# Minibinder mutants against a RelE/ParE family toxin

The target was a bacterial type II toxin-antitoxin system toxin of the RelE/ParE family.

Target sequence: MAIYKTRWFNRWAKDQKLNDSSLCNAVAEMAAGLYDADLGGGLFKKRIARSGKGKRAGFRTLVATNKGDSWFFVFGFPKNERSNIDQDEKEALKKLSSELLSLTAEALETAKLKDELIEVICNEEEKVSNS

Starting binder: MTELEFKISLYKAFEGDLRILAYAAEVEGGEAEKAREELKRIFESLLEKAEEKLREEEKEEEEKQ

Predicted complex (target, then binder):
Amino acid sequence: MAIYKTRWFNRWAKDQKLNDSSLCNAVAEMAAGLYDADLGGGLFKKRIARSGKGKRAGFRTLVATNKGDSWFFVFGFPKNERSNIDQDEKEALKKLSSELLSLTAEALETAKLKDELIEVICNEEEKVSNS
Amino acid sequence: MTELEFKISLYKAFEGDLRILAYAAEVEGGEAEKAREELKRIFESLLEKAEEKLREEEKEEEEKQ
Repeated sequence: MAIYKTRWFNRWAKDQKLNDSSLCNAVAEMAAGLYDADLGGGLFKKRIARSGKGKRAGFRTLVATNKGDSWFFVFGFPKNERSNIDQDEKEALKKLSSELLSLTAEALETAKLKDELIEVICNEEEKVSNS
Repeated sequence: MTELEFKISLYKAFEGDLRILAYAAEVEGGEAEKAREELKRIFESLLEKAEEKLREEEKEEEEKQ
């Protein structure tokens, strides 16, 4: 299983203090069928909770996935009524998702070497008290 | 954050994704290249629409004072 952040998402996540552990949990939830919307083309909207206190104080992310061995975090934004994705934008994102999910291992390694994709390593030793 | 600011952020994220596909075209060839060009045209159209809307909003603000 390979989980990636785009360069843009990686920068945004750092600014929002959204760590890789939270992304790993989101992938586990999505693999179990827990996501907010299926946008088509392998593109999903997934909310990631910021704290245990506020249900709606989290972030919304766009994830391209085949729900198996490939996961791409491509965009993220806070909850905001003005943060809507239009149909044209959705169609463009769906095409992007399809192309990302079709990348060969060689293309993925190239993107990693160019710092356009950053792999998320989900440790099997999940820690409850660290973070 | 305004709707326009959100769209600009989205389109800036697209630029990174287009670079990924460009690198893929170098190693995979044909179909990746065609997909990249199609996405590039879509991205440019979306950005142009957003920039046009921004110019219209700026002119309206100037007229209102």

All structures and binding outcomes were computed, not measured.

## 1. T2N and L39R

Binder T2 only grazed target R82, while L39, in helix 2, lay against target K95 and L96. The changes left the predicted hold looser than the starting baseline's. N2 had no steady contact, and R39 formed a salt bridge with target E99 but lost L96. The ion pair may have been poor payment for that hydrophobic contact, though neither change was isolated.

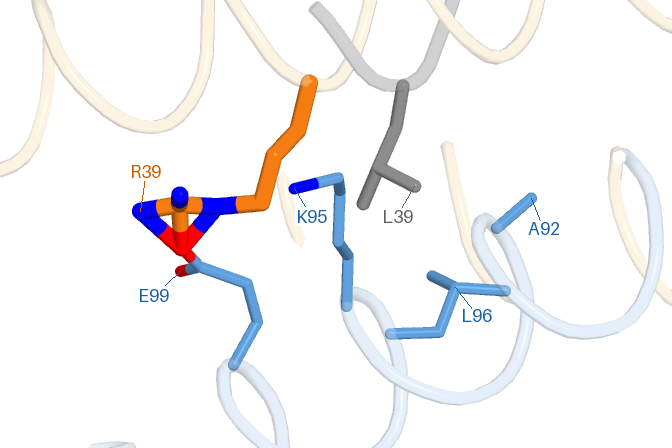
L39R with target K95, L96 and E99, showing the old side chain in gray, the new one in orange and target residues in blue. In every panel, a dashed line is a polar contact in that particular model; the text counts only contacts that most of the models share.

## 2. L10H and I20R

In binder helix 1, L10 touched target F75, E89 and L93, and I20 touched target L100, E116 and L117. This mutant was predicted to bind far more loosely than the baseline. It could not be placed reliably on the target. Both sites were largely hydrophobic and probably tolerated polar or charged groups poorly.

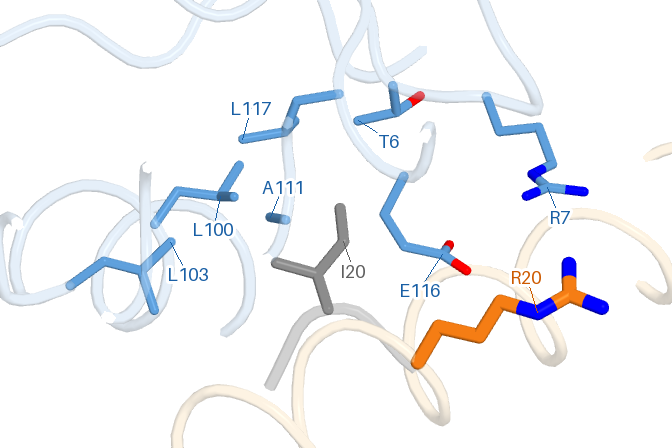
I20R with target L100, E116 and L117.

## 3. D17S

Binder D17, in helix 1, rested on target L96. In a word, the prediction was neutral. S17 kept that contact, suggesting the carboxylate was dispensable. The baseline stayed.

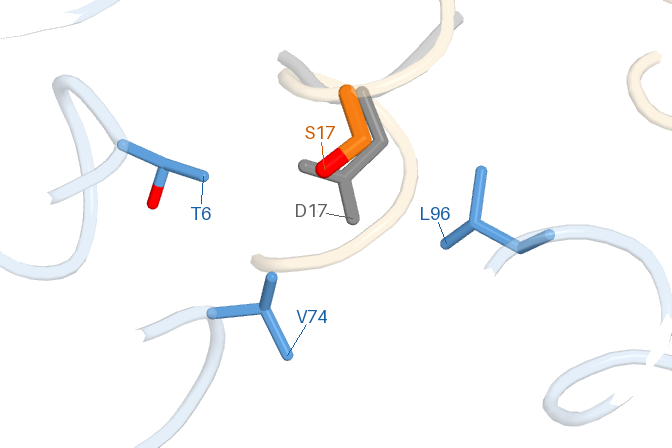
D17S with target T6, V74 and L96.

## 4. F6H and L21Y

In binder helix 1, F6 contacted target F75, F77, S83 and I85, and L21 met target E99. After these changes, predicted affinity was lower. Y21 added target L100 and L103, with a hydrogen bond to the L100 backbone, but H6 lost S83 and I85. The smaller, more polar ring plausibly cost more than the tyrosine gained.

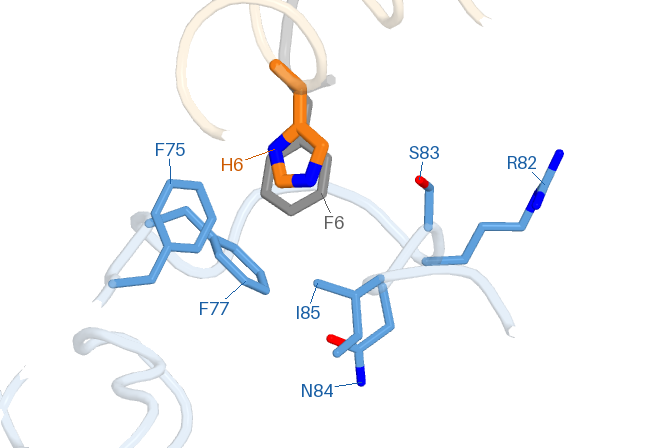
F6H with target F75, F77, S83 and I85.

## 5. Y23T and I42M

Binder Y23, in helix 1, lay on target T110, K114 and E116, while I42, in helix 2, touched target A92 and K95. The pair tightened the modelled hold and entered the baseline.

T23 added target A111 and a hydrogen bond to E116, and M42 reached target E91. Binder E26 gained a salt bridge with target K114, although binder R19 lost its bridge to E116. The smaller threonine may have let helix 1 settle closer, but credit could not be divided between the changes.

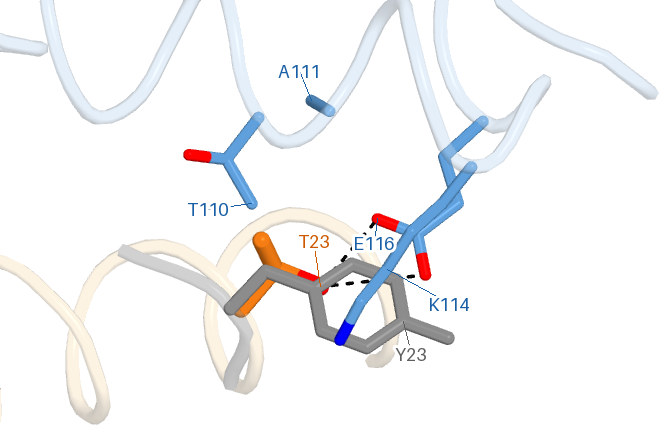
Y23T with target T110, A111, K114 and E116.

## 6. D17S and K40E

Binder D17 still touched target L96, and K40, in helix 2, had no steady partner. Predicted binding was tighter, and both changes were carried forward. S17 stayed on L96, E40 made no lasting contact, and binder L39 gained target E99. Since D17S had been neutral on the earlier baseline, K40E or the combination may have mattered. The contacts offered little explanation.

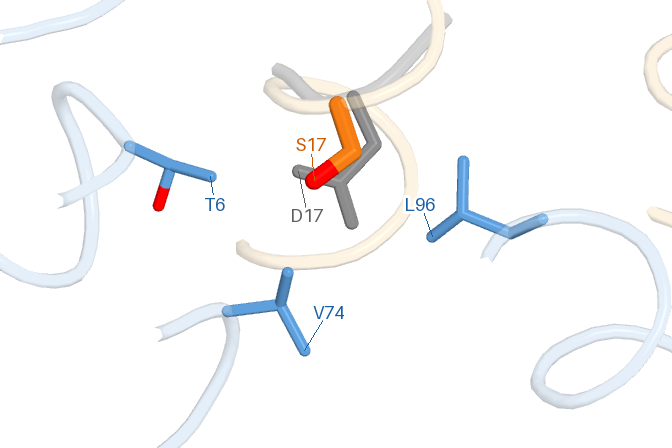
D17S with target T6, V74 and L96.

## 7. S17N and K49E

Binder S17 sat on target L96, and K49, in helix 2, formed a salt bridge with target D88. The computed verdict was much worse. N17 retained L96, but E49 put a negative charge beside D88, and binder F6 and K7 lost target N84. Turning attraction into repulsion was the likeliest cause, though K49E was not tested alone.

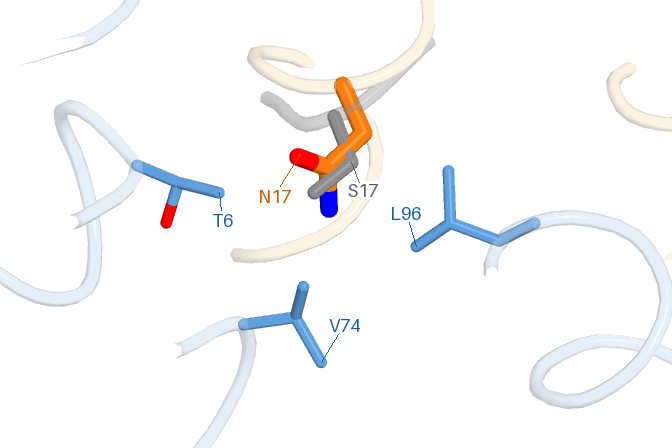
S17N with target T6, V74 and L96.

## 8. L46F

Binder L46, in helix 2, lay against target D88 and E89. With phenylalanine there, predicted affinity fell. F46 added target A92, but binder L39 lost target E99 and binder M42 lost target K95. The bulkier ring may have shifted how the helix sat.

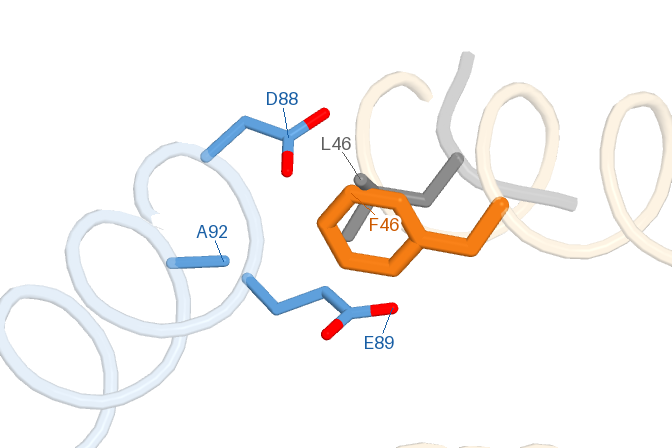
L46F with target D88, E89 and A92.

## 9. L10F and L46F

Binder L10 rested on target F75, E89 and L93, and L46 on target D88 and E89. Together the changes loosened the predicted hold. F10 kept the leucine's partners, while F46 retained only D88. Binder M1 lost target P78, and binder F6 lost target S83 and N84, suggesting that the added bulk displaced the start of helix 1.

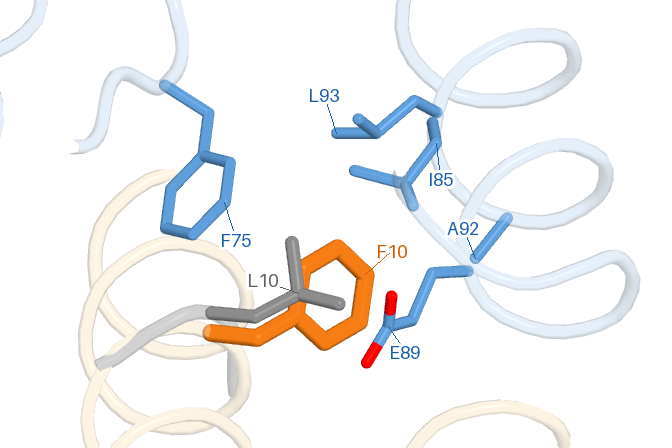
L10F with target F75, E89 and L93.

## 10. G16E

Binder G16, in helix 1, had no steady target contact. The mutant was predicted to bind more tightly and became the baseline. E16 lay against target W8 and formed a salt bridge with target R11. Glutamate probably suited this spot by offering methylenes to the ring and a carboxylate to the arginine. Replacing glycine may also have steadied the helix.

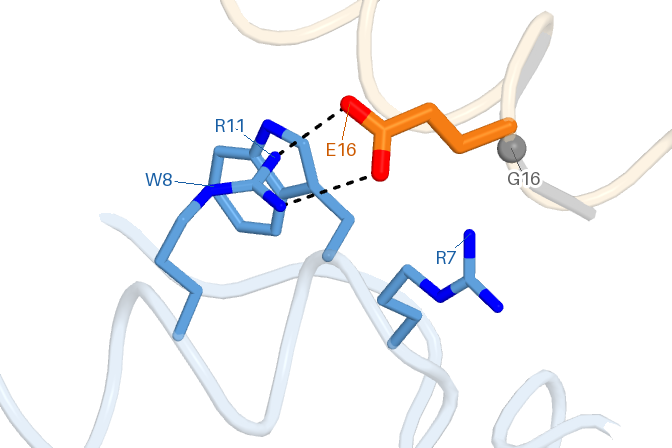
G16E with target R7, W8 and R11.

## 11. L10F

Binder L10 again started against target F75, E89 and L93. Put in a word, the modelled result was worse. F10 kept those partners, but binder M1 lost target P78, binder S9 lost F75, and binder K7 lost its hydrogen bond to the target N84 backbone. The site seemed sized for leucine, with the ring disturbing neighboring contacts.

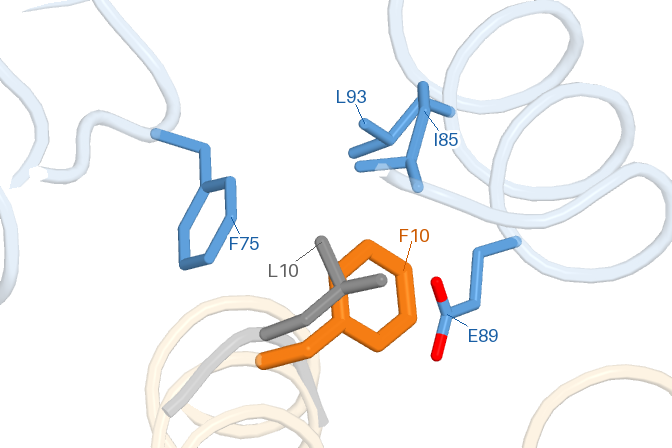
L10F with target F75, I85, E89 and L93.

## 12. S9T and E62A

Binder S9, in helix 1, touched target F75, while E62, late in helix 2, had no regular partner. Predicted affinity dropped below the baseline's. T9 added target W8, and A62 remained unengaged. Binder M1 lost target P78, and the hydrogen bonds from binder K7 and T23 to target N84 and K114 disappeared. The branched threonine may have nudged helix 1, though it was not isolated.

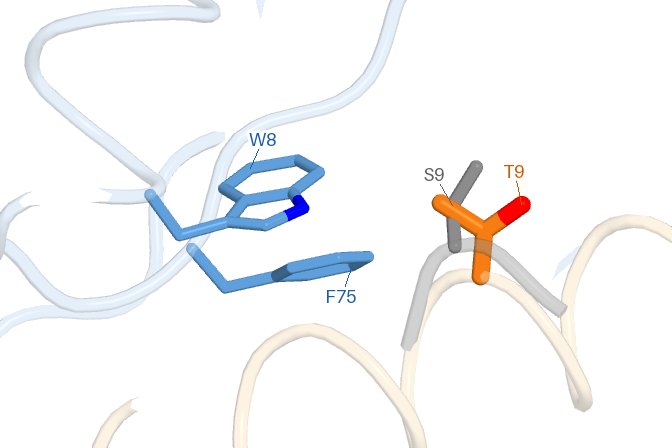
S9T with target W8 and F75.

## 13. R19N and A32E

Binder R19, in helix 1, contacted target E116 but sat near the like-charged target R7. Binder A32, in helix 2, had no steady contact. The changes left the computed hold weaker. N19 scarcely reached E116, and E32 lay near the acidic target E99. The mutant apparently traded one repulsion for another while giving up packing.

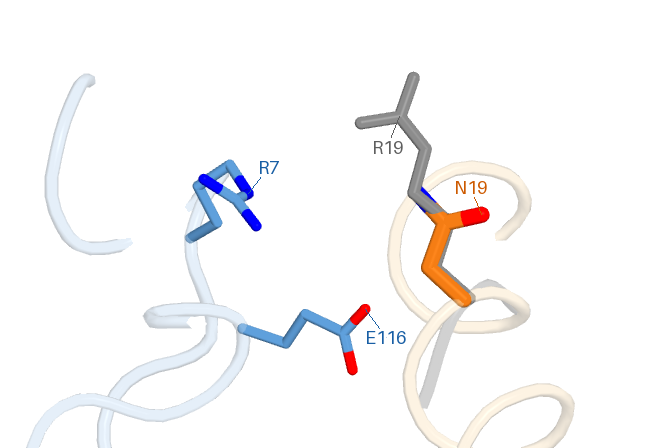
R19N with target R7 and E116.

## 14. S17N and L21F

Binder S17 touched target L96, and L21 touched target E99. This mutant was predicted to bind much like the baseline, which was kept. N17 added target T6, and F21 spread onto target L96, L100 and L103. Those gains may have been offset as binder F6 lost target N84 and binder T23 lost its hydrogen bond to target K114.

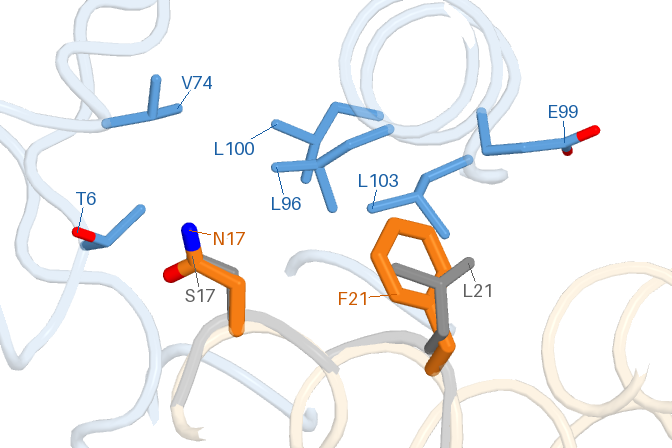
L21F and S17N with target T6, L96, E99, L100 and L103.

## 15. S9T and L10F

Binder S9 and L10 shared target F75, with L10 also on target E89 and L93. The prediction came out worse. T9 exchanged F75 for target W8, and F10 added target A92. Binder E3 gained a salt bridge with target R82, but binder F6 lost target S83 and N84. As in the earlier L10F mutants, extra bulk seemed to unsettle the binder's N-terminal end.

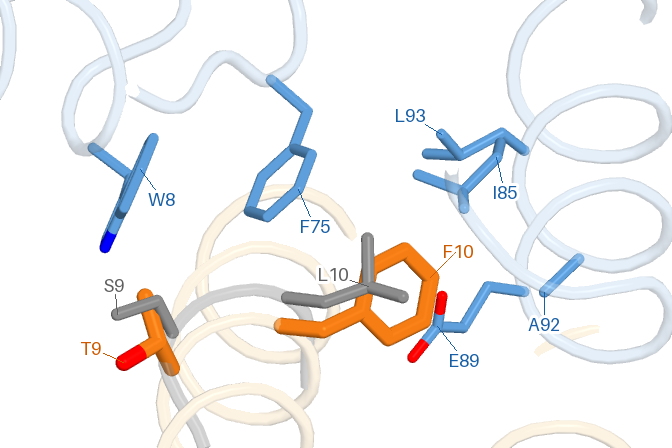
L10F and S9T with target W8, F75, E89, A92 and L93.

## 16. E28N

Binder E28, in helix 1, touched target T104 and A107 and hydrogen-bonded to the T104 side chain and backbone. After the change, predicted affinity was about the same, and the baseline stayed. N28 kept only a hydrogen bond to T104, while binder V27 picked up A107, perhaps compensating.

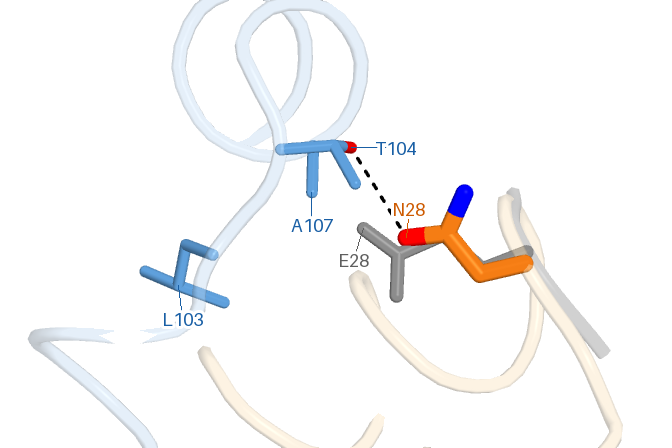
E28N with target L103, T104 and A107.

## The best design and what the target wants

The best design was mutant 10, carrying G16E, D17S, Y23T, K40E and I42M. Its interface was modelled with confidence, and it was predicted to bind far better than the start.

Final binder: MTELEFKISLYKAFEESLRILATAAEVEGGEAEKAREELERMFESLLEKAEEKLREEEKEEEEKQ

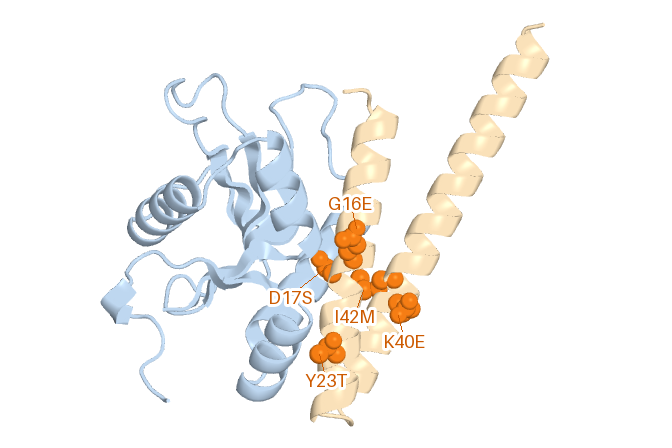
The final complex, with the target pale blue, the binder pale orange and the changed side chains as orange spheres.

The predictions favored a hydrophobic face on binder helix 1, with F6 against target F75, F77 and I85, leucine at position 10 against target F75 and L93, and I20 against target L100 and L117. Binder F14, never varied, covered target A92, L93 and L96. On helix 2, they favored leucine at positions 39 and 46. Binder T23 and M42 helped as a pair, as did S17 and E40.

Around that core, they favored complementary charges: binder E16 at target R11 and binder K49 at target D88, with bridges from binder K7, E26 and E38 to target D86/E89, K114 and K95 also present. Binder positions 17, 21 and 28 appeared more tolerant.

The predictions disfavored phenylalanine at binder positions 10 and 46. Less certainly, since these changes came in pairs, they disfavored polar or charged replacements at 6, 10, 20 and 39, threonine at 9, and acidic side chains facing target D88 or E99. New contacts generally did not pay when established ones were lost.